Q: An arginine with an aspartate close by marks the patch of the phage tail assembly protein that this antibody Fv faces. How does the Fv meet it?

The target sequence is: MKTVKLDNPITVEGIEVSELTFRPVKVRDCLAMERAGSSDFEKEVGLIANLASVTKETILELYFADYMKIQEELKVFFPPVTQRT

The starting Fv is: VH: QVQLQESGPGLVKPSQTLSLTCSFSGFSLTKPENGVGWIRQPSGKGLEWLAHIFSGDTKAYNPSLKSRLTISKDTSKNQVSLKITSVTAADTAVYFCARINSLIMAFDSWGQGTLVTVSS VL: DIQMTQSTSSLSASVGDRVTITCRASQSVGEHVNWYQQKPGKAVKLLIYWIDVLHSGVPSRFSGSGSGTDYTLTISSLQQEDFATYFCQQGLGFGSTFGQGTKLEIK

The two are predicted to dock like this:
């Protein structure tokens, strides 16, 4: 389990979310990620949502600086957005 | 062997506070993945999630009841408590506690439940 | 608020039948759909978590599946001991909801 504190807390469904806790990635999560979206970013958002036990909509409400903290902590499988160009 | 047991007052008058205790064995709230939740079931009705708490003191409450609910833990006693304020007849139900595992986010072991009746 | 809907409140079937119980989420919940079995006088049992993963000790005749926001629990060959009420549940970390339950009655 890994916990990432948000520099910019968000409110989702009336709950203030100031940190997210992630379970370890399993190989089955990598397979599910291939079905989660049409782009690598959408797939990563889906994976992160599943590991944190939140909806994709919750992850989309994060400020990008906090999303990058999550990427670094989890070392997710695909390149950061800046590498796509 | 994971076991959970609910204890409560049996009978509570309207407007009072309902206090419930879950005593458990076979796991502890010292590991971050372990938690305990409360679920209730009115007679002949479905299951209603009330609240849960994890070992790190992370909590969540049913939003329709949140103003009336307080969940707390005593790690050294292997106990989790739930308080429901300002009870009415609508709070009459069987109350279950169950272990929640944050790695799967499911209630994987349940108590047998305790009946609480709210009656004047 | 995410609702889980089991539109069928009761279902009758015979021993040996294939039985399917359905559940619909009001919005996407990712993998976080669980199934439980409740029998009178017995503790509630977890059957399936993450849509389709069988919990330890659950007979292999039970299976789960999902497509979009529609989820199913299937019993491939119904046994006498499967007479129970079945609940689906969304298990998100900041709030959880159960379906209304489907009572399976054996003819």
């Amino acid at each position: 389990m890994k916990t990432v504190k948000l520099d910019n807390p968000i409110t989702v469904e009336g709950i203030e979310v100031s940190e997210l806790t992630f379970r370890p990635v399993k190989v089955r999560d990598c397979l599910a990620m291939e079905r989660a979206g049409s782009s690598d970013f959408e797939k990563e958002v889906g994976l992160i949502a599943n590991l944190a036990s939140v909806t994709k909509e919750t992850i989309l409400e994060l400020y990008f600086a906090d999303y990058m903290k999550i990427q670094e902590e989890l070392k997710v499988f695909f390149p950061p957005v800046t590498q796509r160009t | 062997q994971v076991q959970l047991q609910e204890s409560g007052p049996g009978l509570v008058k309207p407007s009072q506070t309902l206090s419930l205790t879950c005593s458990f064995s076979g796991f502890s709230l010292t590991k971050p993945e372990n938690g305990v939740g409360w679920i209730r079931q009115p007679s002949g009705k479905g299951l209603e999630w009330l609240a849960h708490i994890f070992s790190g003191d992370t909590k969540a409450y049913n939003p329709s009841l949140k103003s009336r609910l307080t969940i707390s833990k005593d790690t050294s006693k292997n106990q989790v408590s739930l308080k429901i304020t300002s009870v009415t007849a609508a709070d009459t139900a069987v109350y279950f506690c169950a272990r929640i595992n944050s790695l799967i986010m499911a209630f994987d072991s349940w108590g047998q439940g305790t009946l609480v009746t709210v009656s004047s | 608020d995410i609702q889980m809907t089991q539109s069928t409140s009761s279902l009758s079937a015979s021993v040996g039948d294939r039985v399917t119980i359905t559940c619909r989420a009001s919005q996407s919940v990712g993998e976080h759909v669980n199934w439980y079995q409740q029998k009178p006088g017995k503790a509630v049992k977890l059957l399936i978590y993450w849509i389709d993963v069988l919990h330890s000790g659950v007979p292999s005749r039970f299976s789960g599946s999902g497509s979009g926001t529609d989820y199913t629990l299937t019993i491939s060959s119904l046994q006498q001991e499967d007479f129970a009420t079945y609940f689906c549940q969304q298990g998100l970390g900041f709030g959880s909801t159960f379906g209304q339950g489907t009572k399976l009655e054996i003819k």

A: All structures and outcomes here are predictions, with no measured affinities behind them. Numbering is sequential along each chain. Binder residues carry VH or VL, and unprefixed residues belong to the target.

The arginine, R23, forms a salt bridge with VL E31, which also lies near the like-charged D29. VL W50 rests against R23, K26 and R28, and VL D52 pairs with R28. VL H32 and VL G93 hydrogen-bond to the backbones of N50 and S53, respectively. VL L92 touches V54, VL F94 covers V17, L20 and V54, and VH L103 reaches M1. Each mutant is built on and compared with the template, the best design so far.

Q: What happens with VH S102R and VL E31D together?

A: VH S102, in CDR-H3, only grazes M1. VL E31, in CDR-L1, touches N50 as well as pairing with R23. Predicted affinity is higher, and this mutant becomes the template.

VH R102 lies against M1 and T21 and hydrogen-bonds to T21. VL D31 keeps the salt bridge, still near D29, and adds a backbone hydrogen bond to N50. New contacts also form between VH P32 and M1, VL H32 and N50, and VL L92 and S53. The arginine's reach and the acid's closer fit could both contribute.

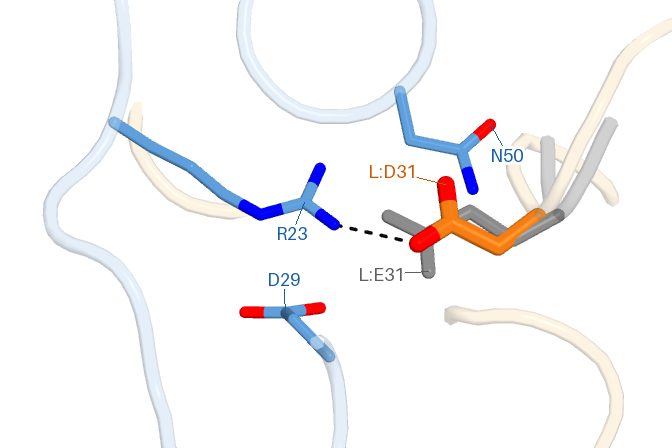
VL E31D is shown with target R23, D29 and N50, with the old side chain gray, the new one orange and target residues blue. Throughout, dashed lines are the polar contacts of just the one model drawn; only those that persist from model to model count as bonds in the text.

Q: VH P32 in CDR-H1 now rests on M1, and VH M105 in CDR-H3 on S53. How does VH P32W/M105L fare?

A: It is strongly disfavored by the calculation. No reliable bound arrangement emerges, so there are no contacts to interpret. Tryptophan may be too bulky, or branched leucine may fit poorly where flexible methionine sits, but the two edits cannot be separated.

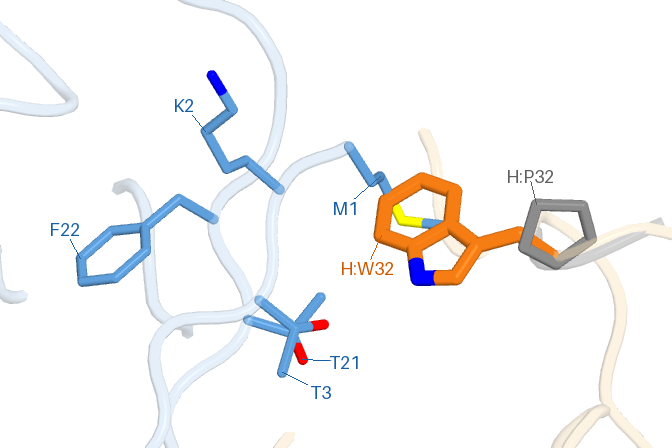
VH P32W is laid onto the template's pose beside target M1, T3 and T21.

Q: What about VL D31E/F94L?

A: VL D31 holds R23 and N50, while VL F94, in CDR-L3, now covers I15, V17 and V54. Predicted affinity is about the same, so the template stays. Glutamate makes the same contacts as aspartate, and leucine keeps V17 and V54 but misses I15. Either acid apparently serves, and a smaller hydrophobic side chain seems tolerable, though opposing effects could cancel.

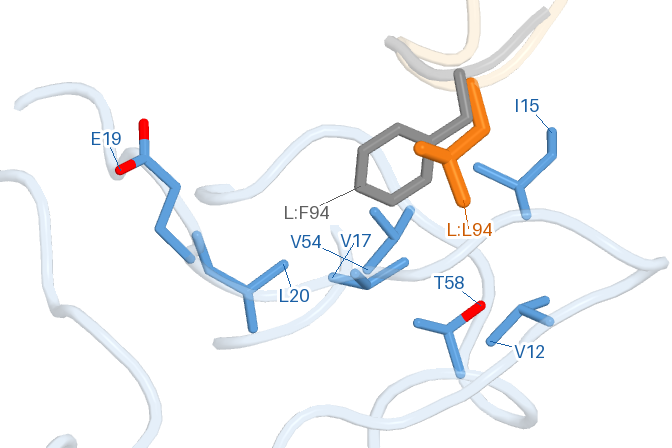
VL F94L is shown among target I15, V17, L20 and V54.

Q: Suppose VH M105L is paired with VL D31T, changing the methionine on S53 and the acid on R23?

A: Predicted affinity is much lower, and the Fv cannot be placed with confidence. Threonine has no charge to offer R23, which is one plausible cause. However, VH M105L is common to both mutants with uncertain poses, so it is also suspect.

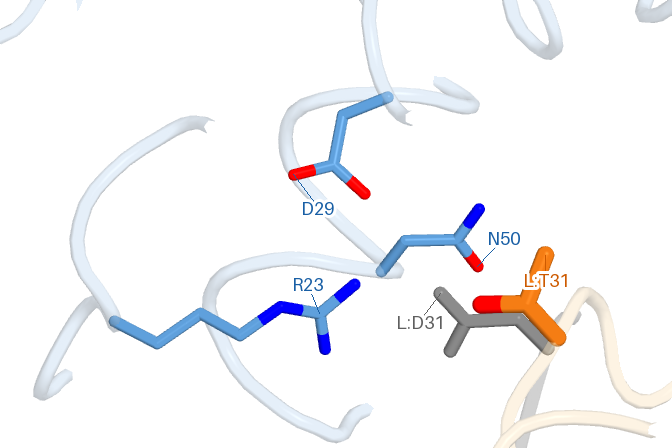
VL D31T is laid onto the template's pose near target R23, D29 and N50.

Q: VL D52, in CDR-L2, forms the salt bridge with R28. What does VL D52R do?

A: The calculation disfavors it. The new arginine finds no lasting contact with the target. Reversing the charge removes the ion pair and puts a positive group near R28, which probably accounts for the loss.

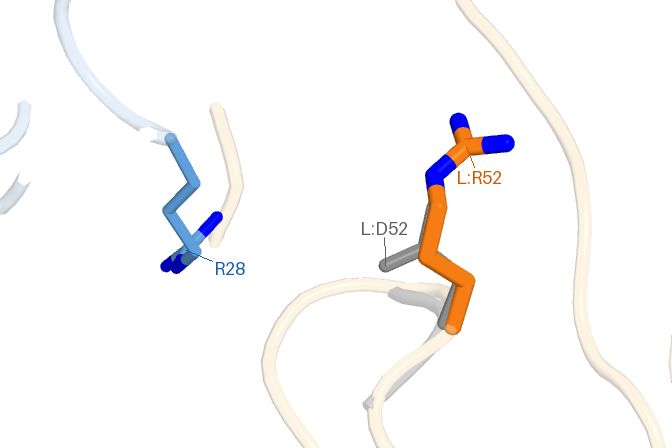
VL D52R is shown with target R28.

Q: And VL D31Y, which puts an aromatic ring in place of the acid touching R23 and N50?

A: Predicted affinity is far lower, with no dependable pose. Tyrosine can hydrogen-bond, but it is neutral and much larger than aspartate. The missing charge is a likely reason, perhaps compounded by crowding.

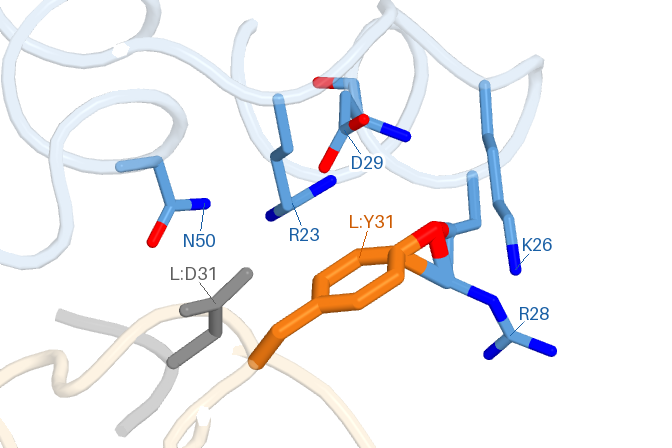
VL D31Y is shown with target R23, K26, R28, D29 and N50.

Q: Next door, VL G30 only brushes N50. How does VL G30L compare?

A: This mutant is disfavored by the calculation. Leucine settles against A49 and N50 and makes a backbone hydrogen bond to N50. VL H32 gains a hydrogen bond to S53, and VL L92 reaches T55. Meanwhile, VL D31 loses its salt bridge with R23 and its hold on N50. The added contacts seem to come at the expense of a more valuable interaction, so an edit has to be judged by what happens to its neighbors too.

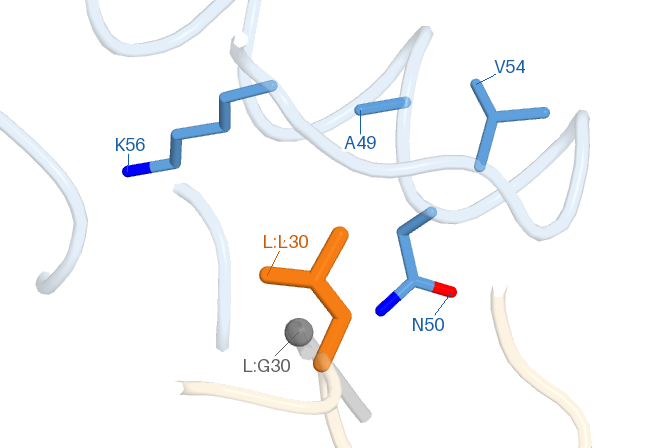
VL G30L is shown beside target A49, N50, V54 and K56.

Q: What comes of VH P32E, at the proline resting on M1?

A: Predicted affinity is higher, and the edit is carried into the template. Glutamate stays against M1 and adds a hydrogen bond to its backbone. A flexible hydrogen-bond acceptor plausibly suits the start of the target chain, where proline's side chain offers only nonpolar contact.

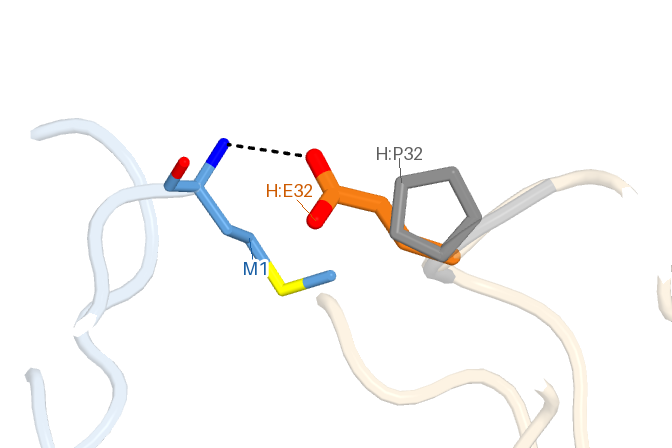
VH P32E is shown with target M1.

Q: VL D31 still engages R23 and N50. What if it becomes hydrophobic, as in VL D31I?

A: The calculation strongly disfavors that. Isoleucine preserves both the contact with N50 and the backbone hydrogen bond, but the salt bridge is gone. This single edit points to the charge pairing as the important part. Relief from the repulsion of D29 evidently does not make up for it.

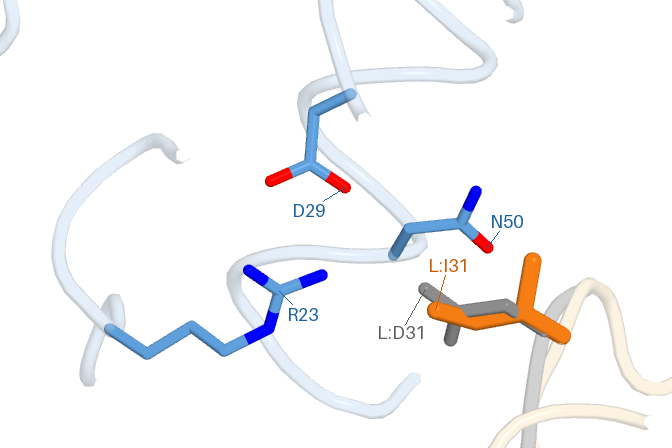
VL D31I is shown with target R23, D29 and N50.

Q: How about VH L103V with VL G93S?

A: VH L103, in CDR-H3, touches M1, and VL G93, in CDR-L3, bonds backbone to backbone with S53. Predicted affinity is essentially unchanged, and neither edit is kept. Valine contacts R23 instead of M1. Serine retains the backbone bond, rests on S53 and adds hydrogen bonds to the backbones of A52 and S53. These may only repay the cost of taking polar groups out of water, or the two edits may offset each other.

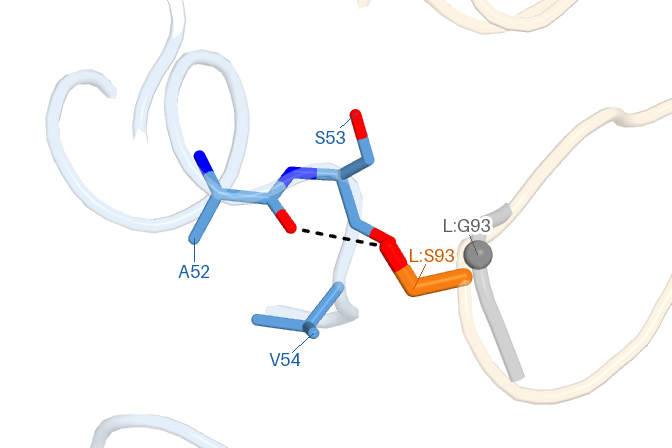
VL G93S is shown beside target A52, S53 and V54.

Q: VH G35, in CDR-H1, has no stable target contact, and VL F94 covers I15, V17 and V54. What follows from VH G35A with VL F94Y?

A: The pair is favored by the calculation and becomes the template. Tyrosine keeps the phenylalanine's contacts and extends to V12 and E13, while alanine stays out of steady contact. VH L103 gains P24, and VH E32 loses its hydrogen bond to M1. Broader coverage by tyrosine is a reasonable explanation, but alanine could help by steadying its loop, and neither edit appears alone.

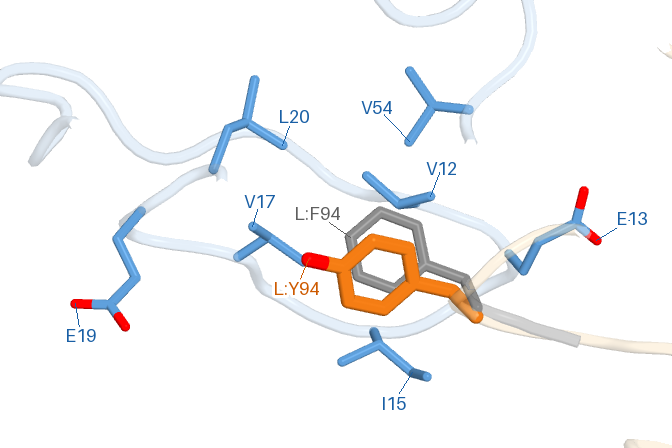
VL F94Y is shown among target V12, E13, I15, V17 and V54.

Q: VL G95, in CDR-L3, lies just within reach of E13, and VL D31 holds R23 and N50. What does VL D31I/G95R give?

A: It gives much lower predicted affinity. Arginine leans on E13 without forming a salt bridge, and isoleucine keeps only a contact with N50. VL H32 also loses its hydrogen bond to N50, and VH L103 leaves P24. Since VL D31I is very costly alone, it could explain the drop, leaving the effect of VL G95R unclear.

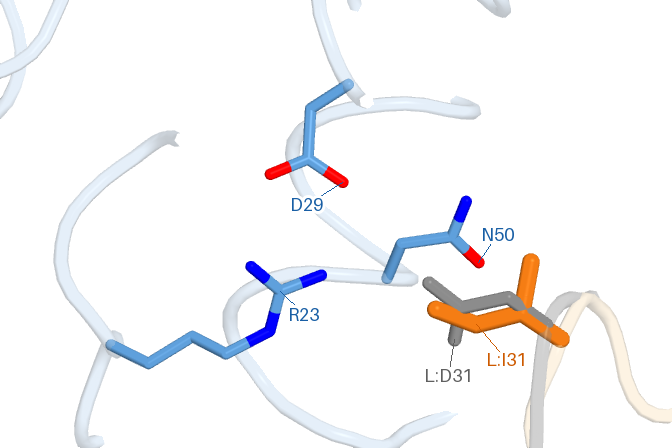
VL D31I, from the double mutant, is shown with target R23, D29 and N50.

Q: What happens when VH A60F is combined with VL W50Q?

A: VH A60, in CDR-H2, skims I15, while VL W50, in CDR-L2, spans R23, K26 and R28. The mutant is heavily disfavored by the calculation. Glutamine retains only R23, and phenylalanine merely grazes I15 and E16. The pose shifts, bringing VH W49 onto I15 and VH T58 into a hydrogen bond with E19, while VL H32 loses its bond to N50 and VL L92 leaves V54. A broad aromatic face suits long, positively charged side chains, so losing tryptophan probably hurts, although the VH edit may also drive the shift.

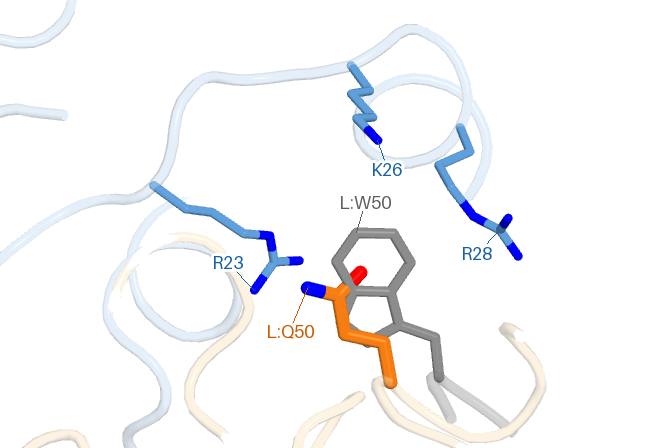
VL W50Q is shown with target R23, K26 and R28.

Q: VH E33, in CDR-H1, makes only glancing contact with M1. What is the effect of VH E33I?

A: Predicted affinity is far lower, and no trustworthy pose is found. The slight original contact does not explain this. Glutamate might support the loop's shape or favor exposure to water in a way that isoleucine cannot.

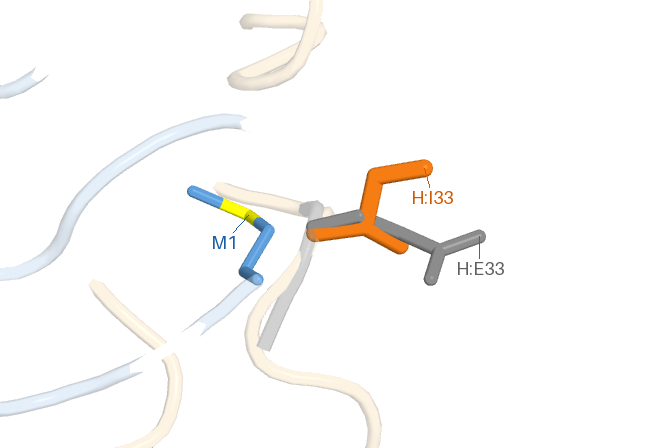
VH E33I is laid onto the template's pose near target M1.

Q: And VL D31H, offering histidine to R23 and N50 in place of the acid?

A: It is strongly disfavored by the calculation, and the bound arrangement is uncertain. Histidine is polar but usually neutral, so it presumably cannot replace the acid opposite R23. That fits the results with tyrosine, isoleucine and, less directly, threonine.

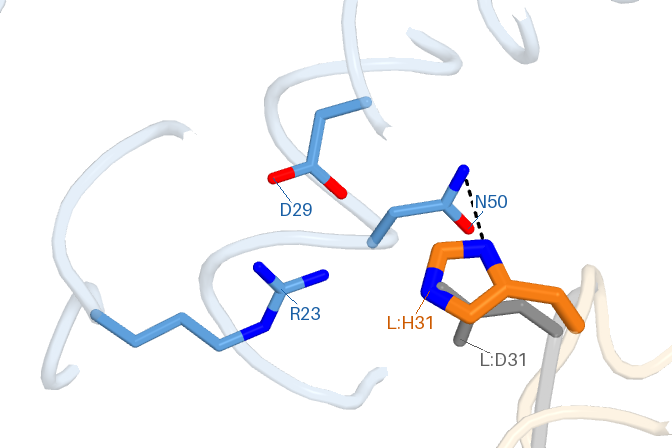
VL D31H is shown with target R23, D29 and N50.

Q: Which design comes out best overall?

A: It is the template carrying VH P32E/G35A/S102R and VL E31D/F94Y. Its predicted affinity is much higher than that of the starting Fv, and its interface is modelled with confidence.

Its sequence is: VH: QVQLQESGPGLVKPSQTLSLTCSFSGFSLTKEENAVGWIRQPSGKGLEWLAHIFSGDTKAYNPSLKSRLTISKDTSKNQVSLKITSVTAADTAVYFCARINRLIMAFDSWGQGTLVTVSS VL: DIQMTQSTSSLSASVGDRVTITCRASQSVGDHVNWYQQKPGKAVKLLIYWIDVLHSGVPSRFSGSGSGTDYTLTISSLQQEDFATYFCQQGLGYGSTFGQGTKLEIK

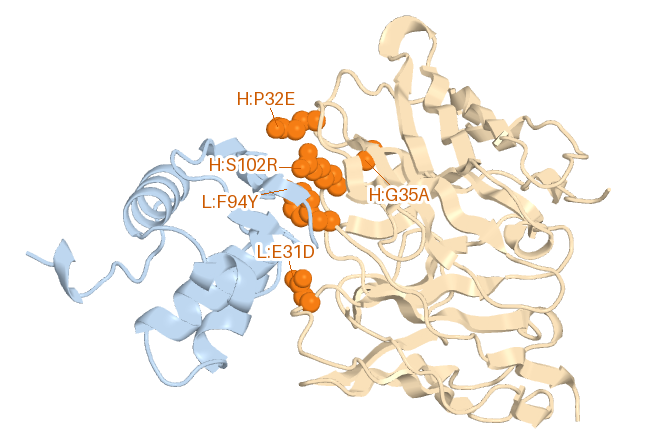
The whole final complex is shown with the target pale blue, the binder pale orange and side chains that differ from the start as orange spheres.

Q: What does this target want from a binder?

A: The predictions favor acids facing its arginines, with aspartate or apparently glutamate at VL 31 for R23 and aspartate at VL 52 for R28. Alongside them, the favored design keeps tryptophan at VL 50 across R23, K26 and R28. VL H32 and VL G93 bond to the target backbone, while VL L92 and a large, mostly nonpolar side chain at VL 94 cover the hydrophobic patch around V54. Near M1, glutamate is favored over proline at VH 32, accompanied by a long arginine at VH 102 and leucine at VH 103.

The predictions argue against a neutral residue at VL 31, a positive charge at VL 52, bulk at VL 30 that disturbs the neighboring salt bridge, and isoleucine at VH 33. Replacing VL W50 or VH M105 also looks risky, though that evidence comes only from paired edits. Extra contacts are not expected to help if they cost the pairing with R23.